The target is L-ectoine synthase from an unclassified Marinobacter.

Target sequence: MIVKTVDEFRLTDRKIDGPGWESIRMLLAKDQFGFSFHFSTMAPGQTLNLWYKNHLEACFCIKGSGTIRCLDSGVEKAIKPGTLYALDQHDRHQIEVHEEMVALCVFNPALSGNEVHDKDGSYELTTEQP

Starting minibinder sequence: QQNKLQEMMARLERRFKKNMAQLEKMMEKAKGQKGQKGKGHEEEGQEVVMSEEYFQEMMARQYERYQQDMALLMKMASQ

Backbone model:
């Protein structure tokens, strides 16, 4: 049984930073849940282009605001607290952050915790062998 | 133990230095592209080109987060 606050995770190597975002990876592949579970924060003043070719992602916004747009269809939706967005087709998407967003994000398959976005905005599949 | 606290402080410092180095590298890369703006691969699902002012803001944000994390560590260690 794992019971920890996000602040406890924040002080560990489970916190990964990028330009204008952070991800606190509370559950990872090594935790053997079959998915990873992240507390993500995204700063305003930028637009993120993302494509998770190797993972399905579902995110639930708990704070802030933004706009998500599917880059293939042009469909555009607001993100506000209580909004779920799920990339069930490995959708290429853009997120514009209006107010600092905090979201809970799930990835399947799980991340190893060392992934960074590649040039397409994707996380690589972990090649970590148990 | 006191060594455990020192190890956690050192981890936060290393993370901060790594994050700052990453931002500086991205800023140098963006400067090299400044005269050749906005064309090619960088428009289509690639990394967003960012102004120098935005990189400076992100560096300041990293320093603020480092200070907050250190304060959190000291608070938790005092309990």

Every structure and every effect on binding described here is a computational prediction, not a measurement.

The first mutant puts asparagine in place of Met8 in the binder's first helix and threonine in place of Gln62 in its second. The pair is computed to be neutral. Met8 rests against target Leu11, which the polar asparagine only grazes, and threonine gives up Gln62's faint contact with target Asp17 and Gly18. The binder shifts and picks up other contacts, which may offset these losses. The starting design remains the running best.

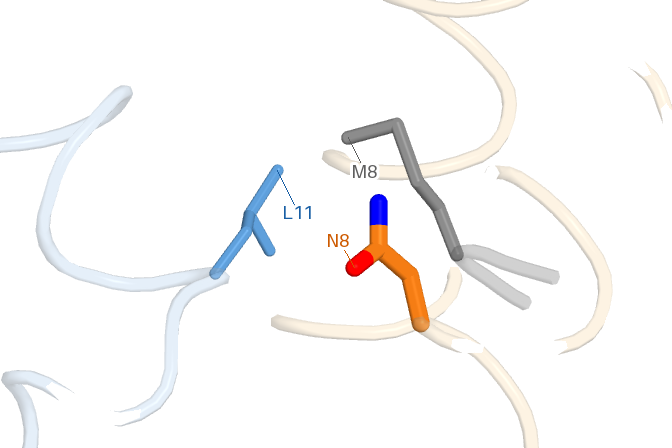
Asparagine in place of Met8 near target Leu11, with the old side chain gray, the new one orange and target residues blue. Each close-up shows one of several predicted models, with close polar atoms joined by dashes; only those that persist from model to model count as bonds in the text.

Tyrosine in place of Leu72 and tryptophan in place of Leu73, both in the second helix, are predicted to destabilize the complex. Both leucines lie against target Leu11, and Leu72 also meets target Asp7. The mutant cannot be placed reliably, so crowding by the larger rings is only a guess. The leucines stay.

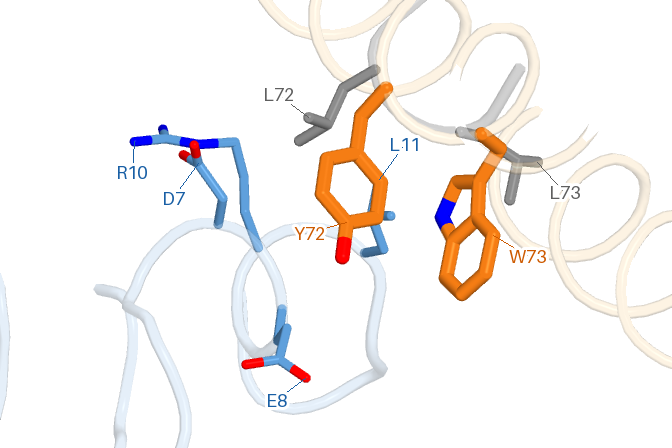
Tyrosine and tryptophan in place of Leu72 and Leu73, overlaid on the earlier pose beside target Asp7, Glu8, Arg10 and Leu11.

With glutamine in place of Ala30 in the first helix, predicted stability is about the same. The pose moves, but neither side chain keeps hold of the target, and the mutation is not adopted.

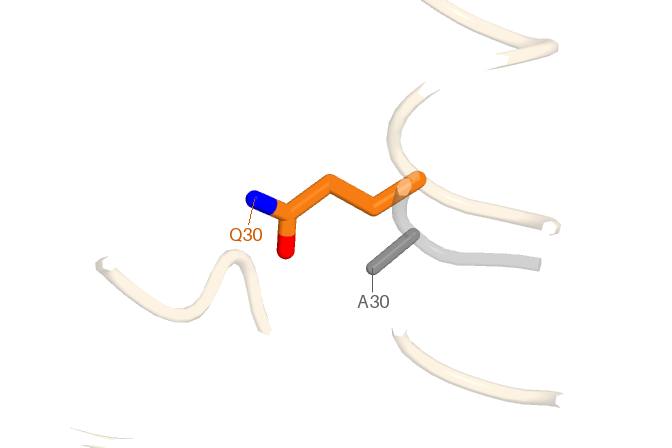
Glutamine in place of Ala30, with no target residue close enough to draw.

Tryptophan in place of Arg61, in the second helix, is predicted to stabilize the complex greatly. The arginine lies against target Ala43 and forms a salt bridge with target Glu100. Tryptophan keeps both partners, now reaching Glu100 through a hydrogen bond, and also covers target Gly20 and Trp21. Glycine leaves the backbone exposed, so a plausible explanation is that the flat indole buries this surface while its NH still serves the carboxylate. The binder also resettles, bringing its Asn19 against target Gly18 and Pro19. This mutant becomes the running best.

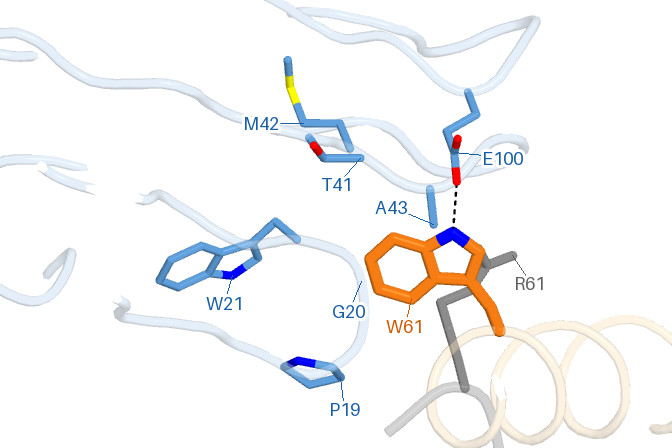
Tryptophan in place of Arg61, with target residues including Gly20, Trp21, Ala43 and Glu100.

Next come methionine in place of Arg15 and isoleucine in place of Lys18, both in the first helix. Together they are computed to be unfavorable. The binder's Arg15 leans on target Lys15 and hydrogen bonds to its backbone, whereas methionine has no side-chain donor and merely brushes target Asp17. Binder position 18 has no lasting contact either way. The lost hydrogen bond may matter, but the two mutations cannot be separated, and both are dropped.

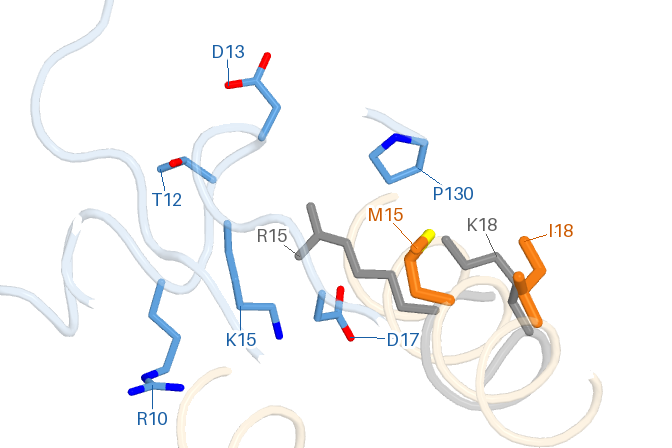
Methionine and isoleucine in place of Arg15 and Lys18, with target residues including Lys15 and Asp17.

Glutamine in place of Ala30, now alongside the binder's Trp61, is computed to make no real difference. A shift brings binder Met26 onto target Pro19, but position 30 still has no steady partner. Alanine stays.

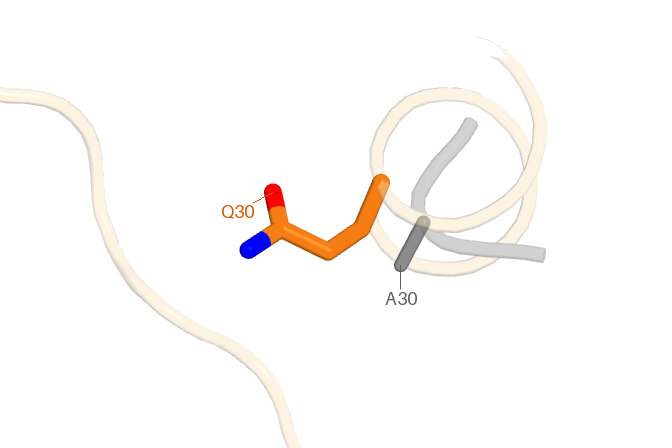
Glutamine in place of Ala30, with no target residue within drawing range.

A mutant with isoleucine in place of Leu12 in the first helix and phenylalanine in place of Tyr54 in the second is predicted to stabilize the complex. Leu12 has no steady contact in the running best, while isoleucine reaches target Leu11. Tyr54 touches target Gly45 and hydrogen bonds to the backbone there and at Pro44. Phenylalanine lacks the hydroxyl for those bonds and instead settles against target Gly45, Gln46 and Tyr123 as the pose adjusts. Better nonpolar packing at either site could explain the gain, and both mutations enter the running best.

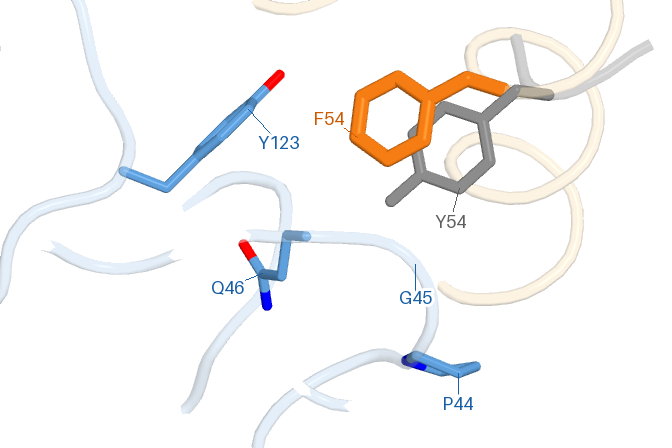
Phenylalanine in place of Tyr54 beside target Pro44, Gly45, Gln46 and Tyr123.

Serine in place of Arg15 is predicted to leave stability essentially unchanged. The arginine now hydrogen bonds to the backbone of target Thr12 and Lys15 and lies along Lys15 and Asp17. Serine trades all this for a hydrogen bond to target Asp17, and the binder's Lys18 gains a salt bridge and a backbone hydrogen bond with that same aspartate. These new bonds probably compensate. The running best keeps arginine.

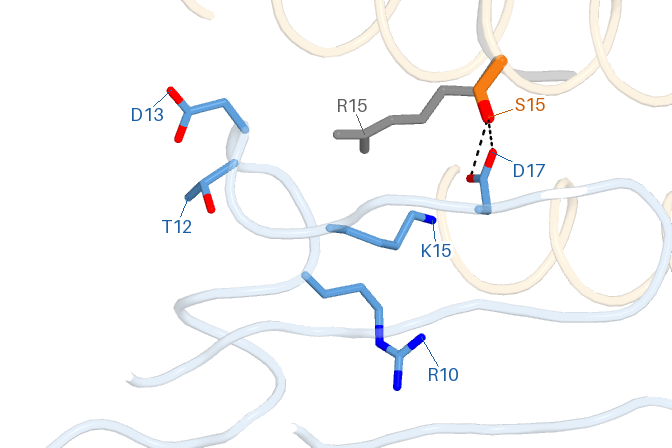
Serine in place of Arg15 near target Thr12, Lys15 and Asp17.

Asparagine in place of Arg15 is also computed to be neutral. It rests on target Asp17 without arginine's backbone hydrogen bonds, and binder Arg11 loses its bond to the backbone of target Leu11. The contacts do not explain why this costs so little, though arginine appears replaceable here. The mutation is not carried forward.

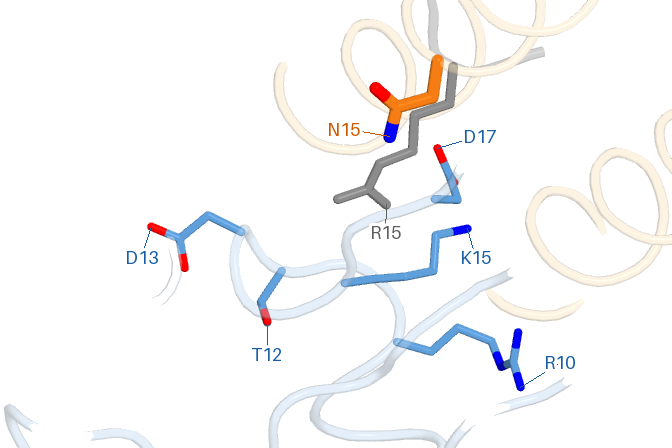
Asparagine in place of Arg15 near target Thr12, Lys15 and Asp17.

The next mutant combines lysine in place of Arg15, phenylalanine in place of both Gln22 and Leu23, and lysine in place of Leu73. It is predicted to destabilize the complex severely. In the running best, Gln22 and Leu23 on the first helix meet target Pro19, and Leu73 meets target Leu11. No dependable pose emerges for the mutant. Bulky rings at the proline or a charge beside the leucine could be responsible, but no mutation can be singled out and none is kept.

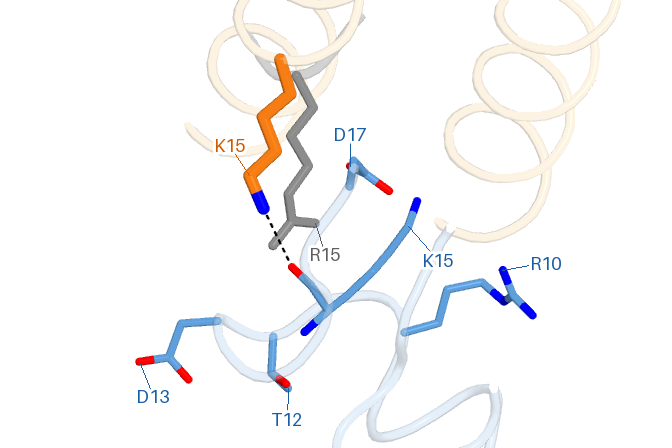
Lysine in place of Arg15, shown with target Thr12, Lys15 and Asp17.

Pairing glutamine in place of Ala30 with leucine in place of Met70, in the second helix, has no appreciable computed effect. Neither position engages the target before or after, and the running best is unchanged.

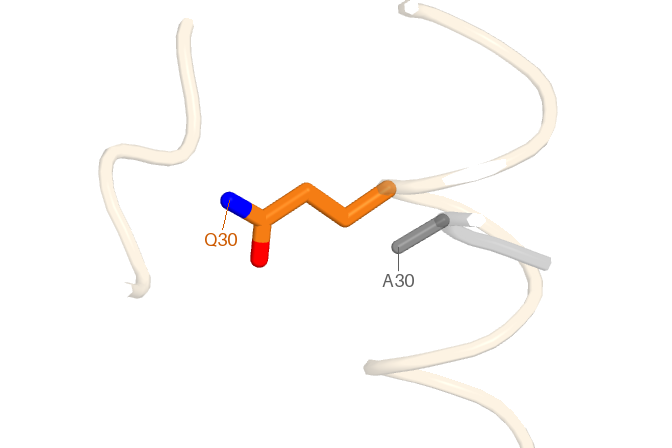
Glutamine in place of Ala30, with no target residue near enough to show.

Methionine in place of Asn19, threonine in place of the binder's Gln46, valine in place of Met58 and tyrosine in place of Trp61 are together computed to be highly unfavorable. Gln46 sits in a loop with no steady target contact, but the others are interface residues. Asn19 hydrogen bonds to target Asp17, while Met58 and Trp61 both cover target Gly20 and Ala43. Removing a polar partner and shrinking that cover may both hurt, although the mutant's placement is too uncertain to tell. All four are discarded.

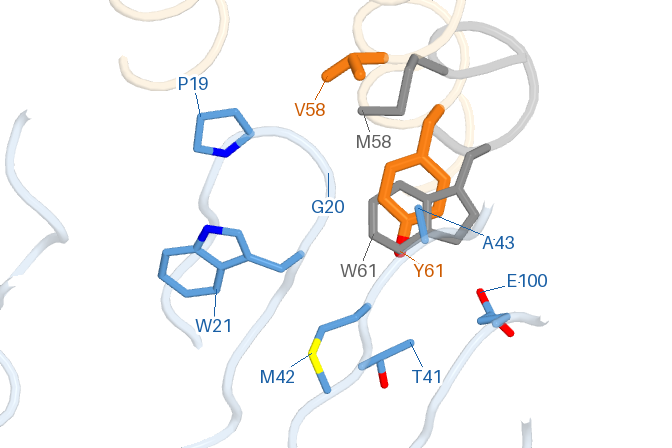
Tyrosine and valine in place of Trp61 and Met58, shown with target Gly20, Trp21, Ala43 and Glu100.

Another mutant carries glutamine in place of both Arg15 and Asn19, arginine in place of Lys18, and threonine in place of Val48 in the binder's loop. This set is predicted to destabilize the complex strongly. Gln15 only skims target Lys15 and Asp17, without arginine's backbone bonds. Gln19 still hydrogen bonds to target Asp17 but no longer lies on Pro19, and binder positions 18 and 48 remain unengaged. Despite some gains elsewhere, binder Ile12 leaves target Leu11 and binder Gln62 leaves target Pro19. The penalty may reflect these scattered losses, and the set is not kept.

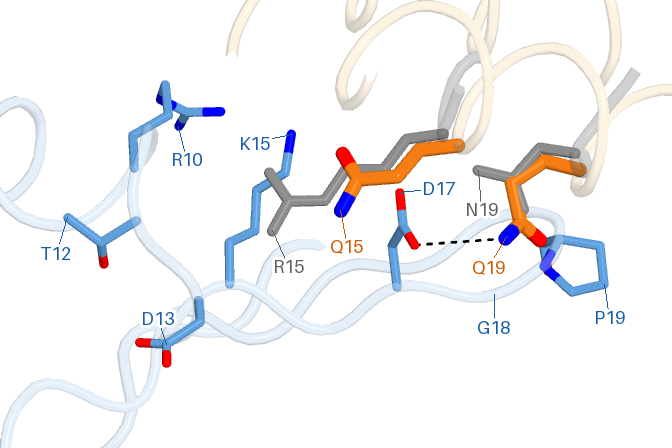
Glutamine in place of Arg15 and Asn19, near target Lys15, Asp17, Gly18 and Pro19.

For leucine in place of Met26 with phenylalanine in place of Leu73, the computed effect is neutral. Position 26, in the first helix, swaps contact with target Tyr123 for target Leu125, and Phe73 touches target Leu11 more lightly than leucine does. Both sites stay hydrophobic, which may be why the pair is tolerated. Neither mutation is adopted.

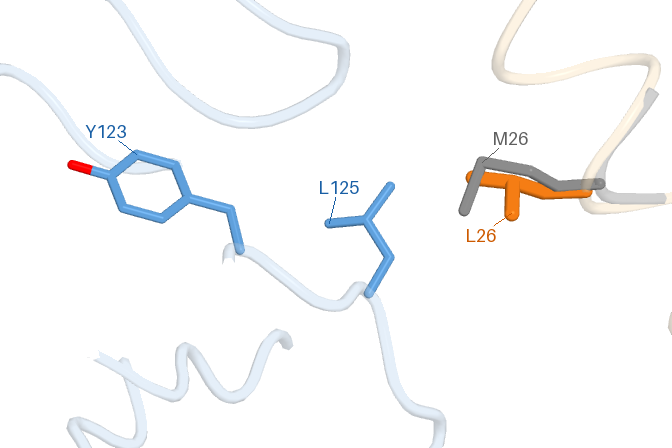
Leucine in place of Met26 beside target Tyr123 and Leu125.

Glutamate in place of Met27, glutamine in place of Met50, arginine in place of Glu57 and lysine in place of Arg65 are jointly computed to be favorable. The first three, in the first helix, loop and second helix respectively, have no persistent target contact before or after. Binder Arg65 forms salt bridges with target Glu22 and Glu100 but sits near the positive charge of target Arg10. Lysine keeps only the Glu100 bridge and avoids that close approach. Reduced repulsion is one possible cause, though the other mutations may contribute. All four join the running best.

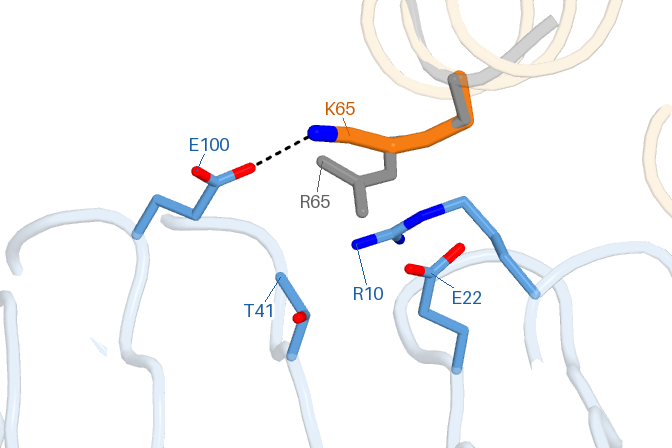
Lysine in place of Arg65 among target Arg10, Glu22, Thr41 and Glu100.

Leucine in place of Gln22 is predicted neither to stabilize nor to destabilize the complex. Both side chains lie against target Pro19, suggesting that this contact does not need the amide. Binder Lys18 gains a hydrogen bond to the backbone of target Asp17 without evident benefit, and glutamine stays.

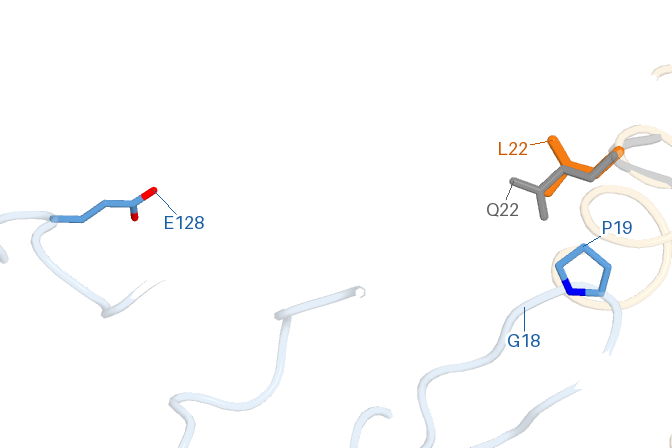
Leucine in place of Gln22 near target Gly18, Pro19 and Glu128.

Asparagine in place of Leu73 is computed to be unfavorable. It still touches target Leu11, but a polar amide is probably a poorer partner for that hydrocarbon side chain. Binder Arg11 and Ile12 also lose their contacts with Leu11, although binder Met76 gains one. Leucine is retained.

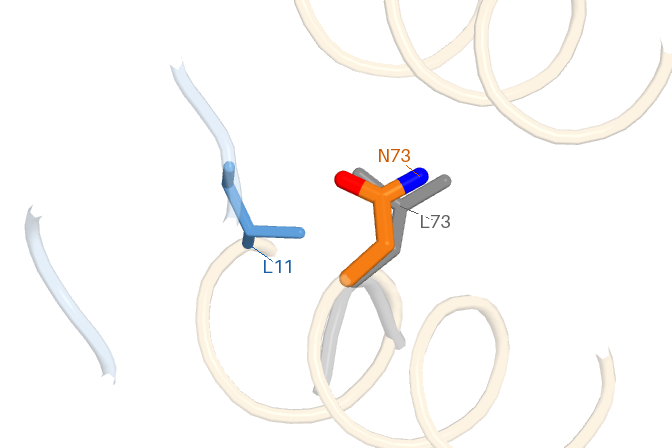
Asparagine in place of Leu73 beside target Leu11.

The best design overall carries Ile12, Glu27, Gln50, Phe54, Arg57, Trp61 and Lys65. It is predicted to form a much more stable complex than the starting design, with a confidently modelled interface.

Final sequence: QQNKLQEMMARIERRFKKNMAQLEKMEEKAKGQKGQKGKGHEEEGQEVVQSEEFFQRMMAWQYEKYQQDMALLMKMASQ

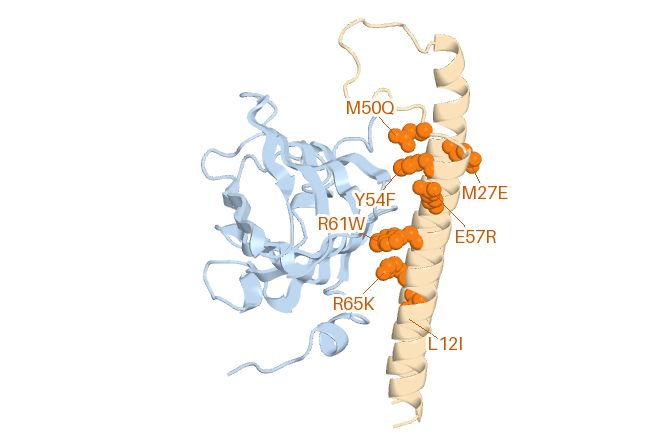
The whole final complex, with the target pale blue, the binder pale orange and side chains that differ from the start as orange spheres.

Above all, the predictions favor tryptophan at binder position 61, covering target Gly20, Trp21 and Ala43 and hydrogen bonding to Glu100, with binder Met58 alongside. They also favor aliphatic side chains around target Leu11, supplied by binder Ile12, Leu72 and Leu73, with the clearest evidence at position 73. Phenylalanine at 54 near target Gln46 and lysine at 65 near target Glu100 are favored as parts of combinations.

Along target Asp17 to Pro19, the favored design uses binder Asn19 and Gln62 for hydrogen bonds and Gln22 and Leu23 for packing. Binder position 15 accepts arginine, serine or asparagine, position 22 also accepts leucine, and glutamine at 30 adds nothing. The predictions argue against asparagine at 73 and, with less certainty about the cause, against paired aromatics at 72 and 73 or at 22 and 23, and against replacing several interface residues around positions 19 and 61 at once.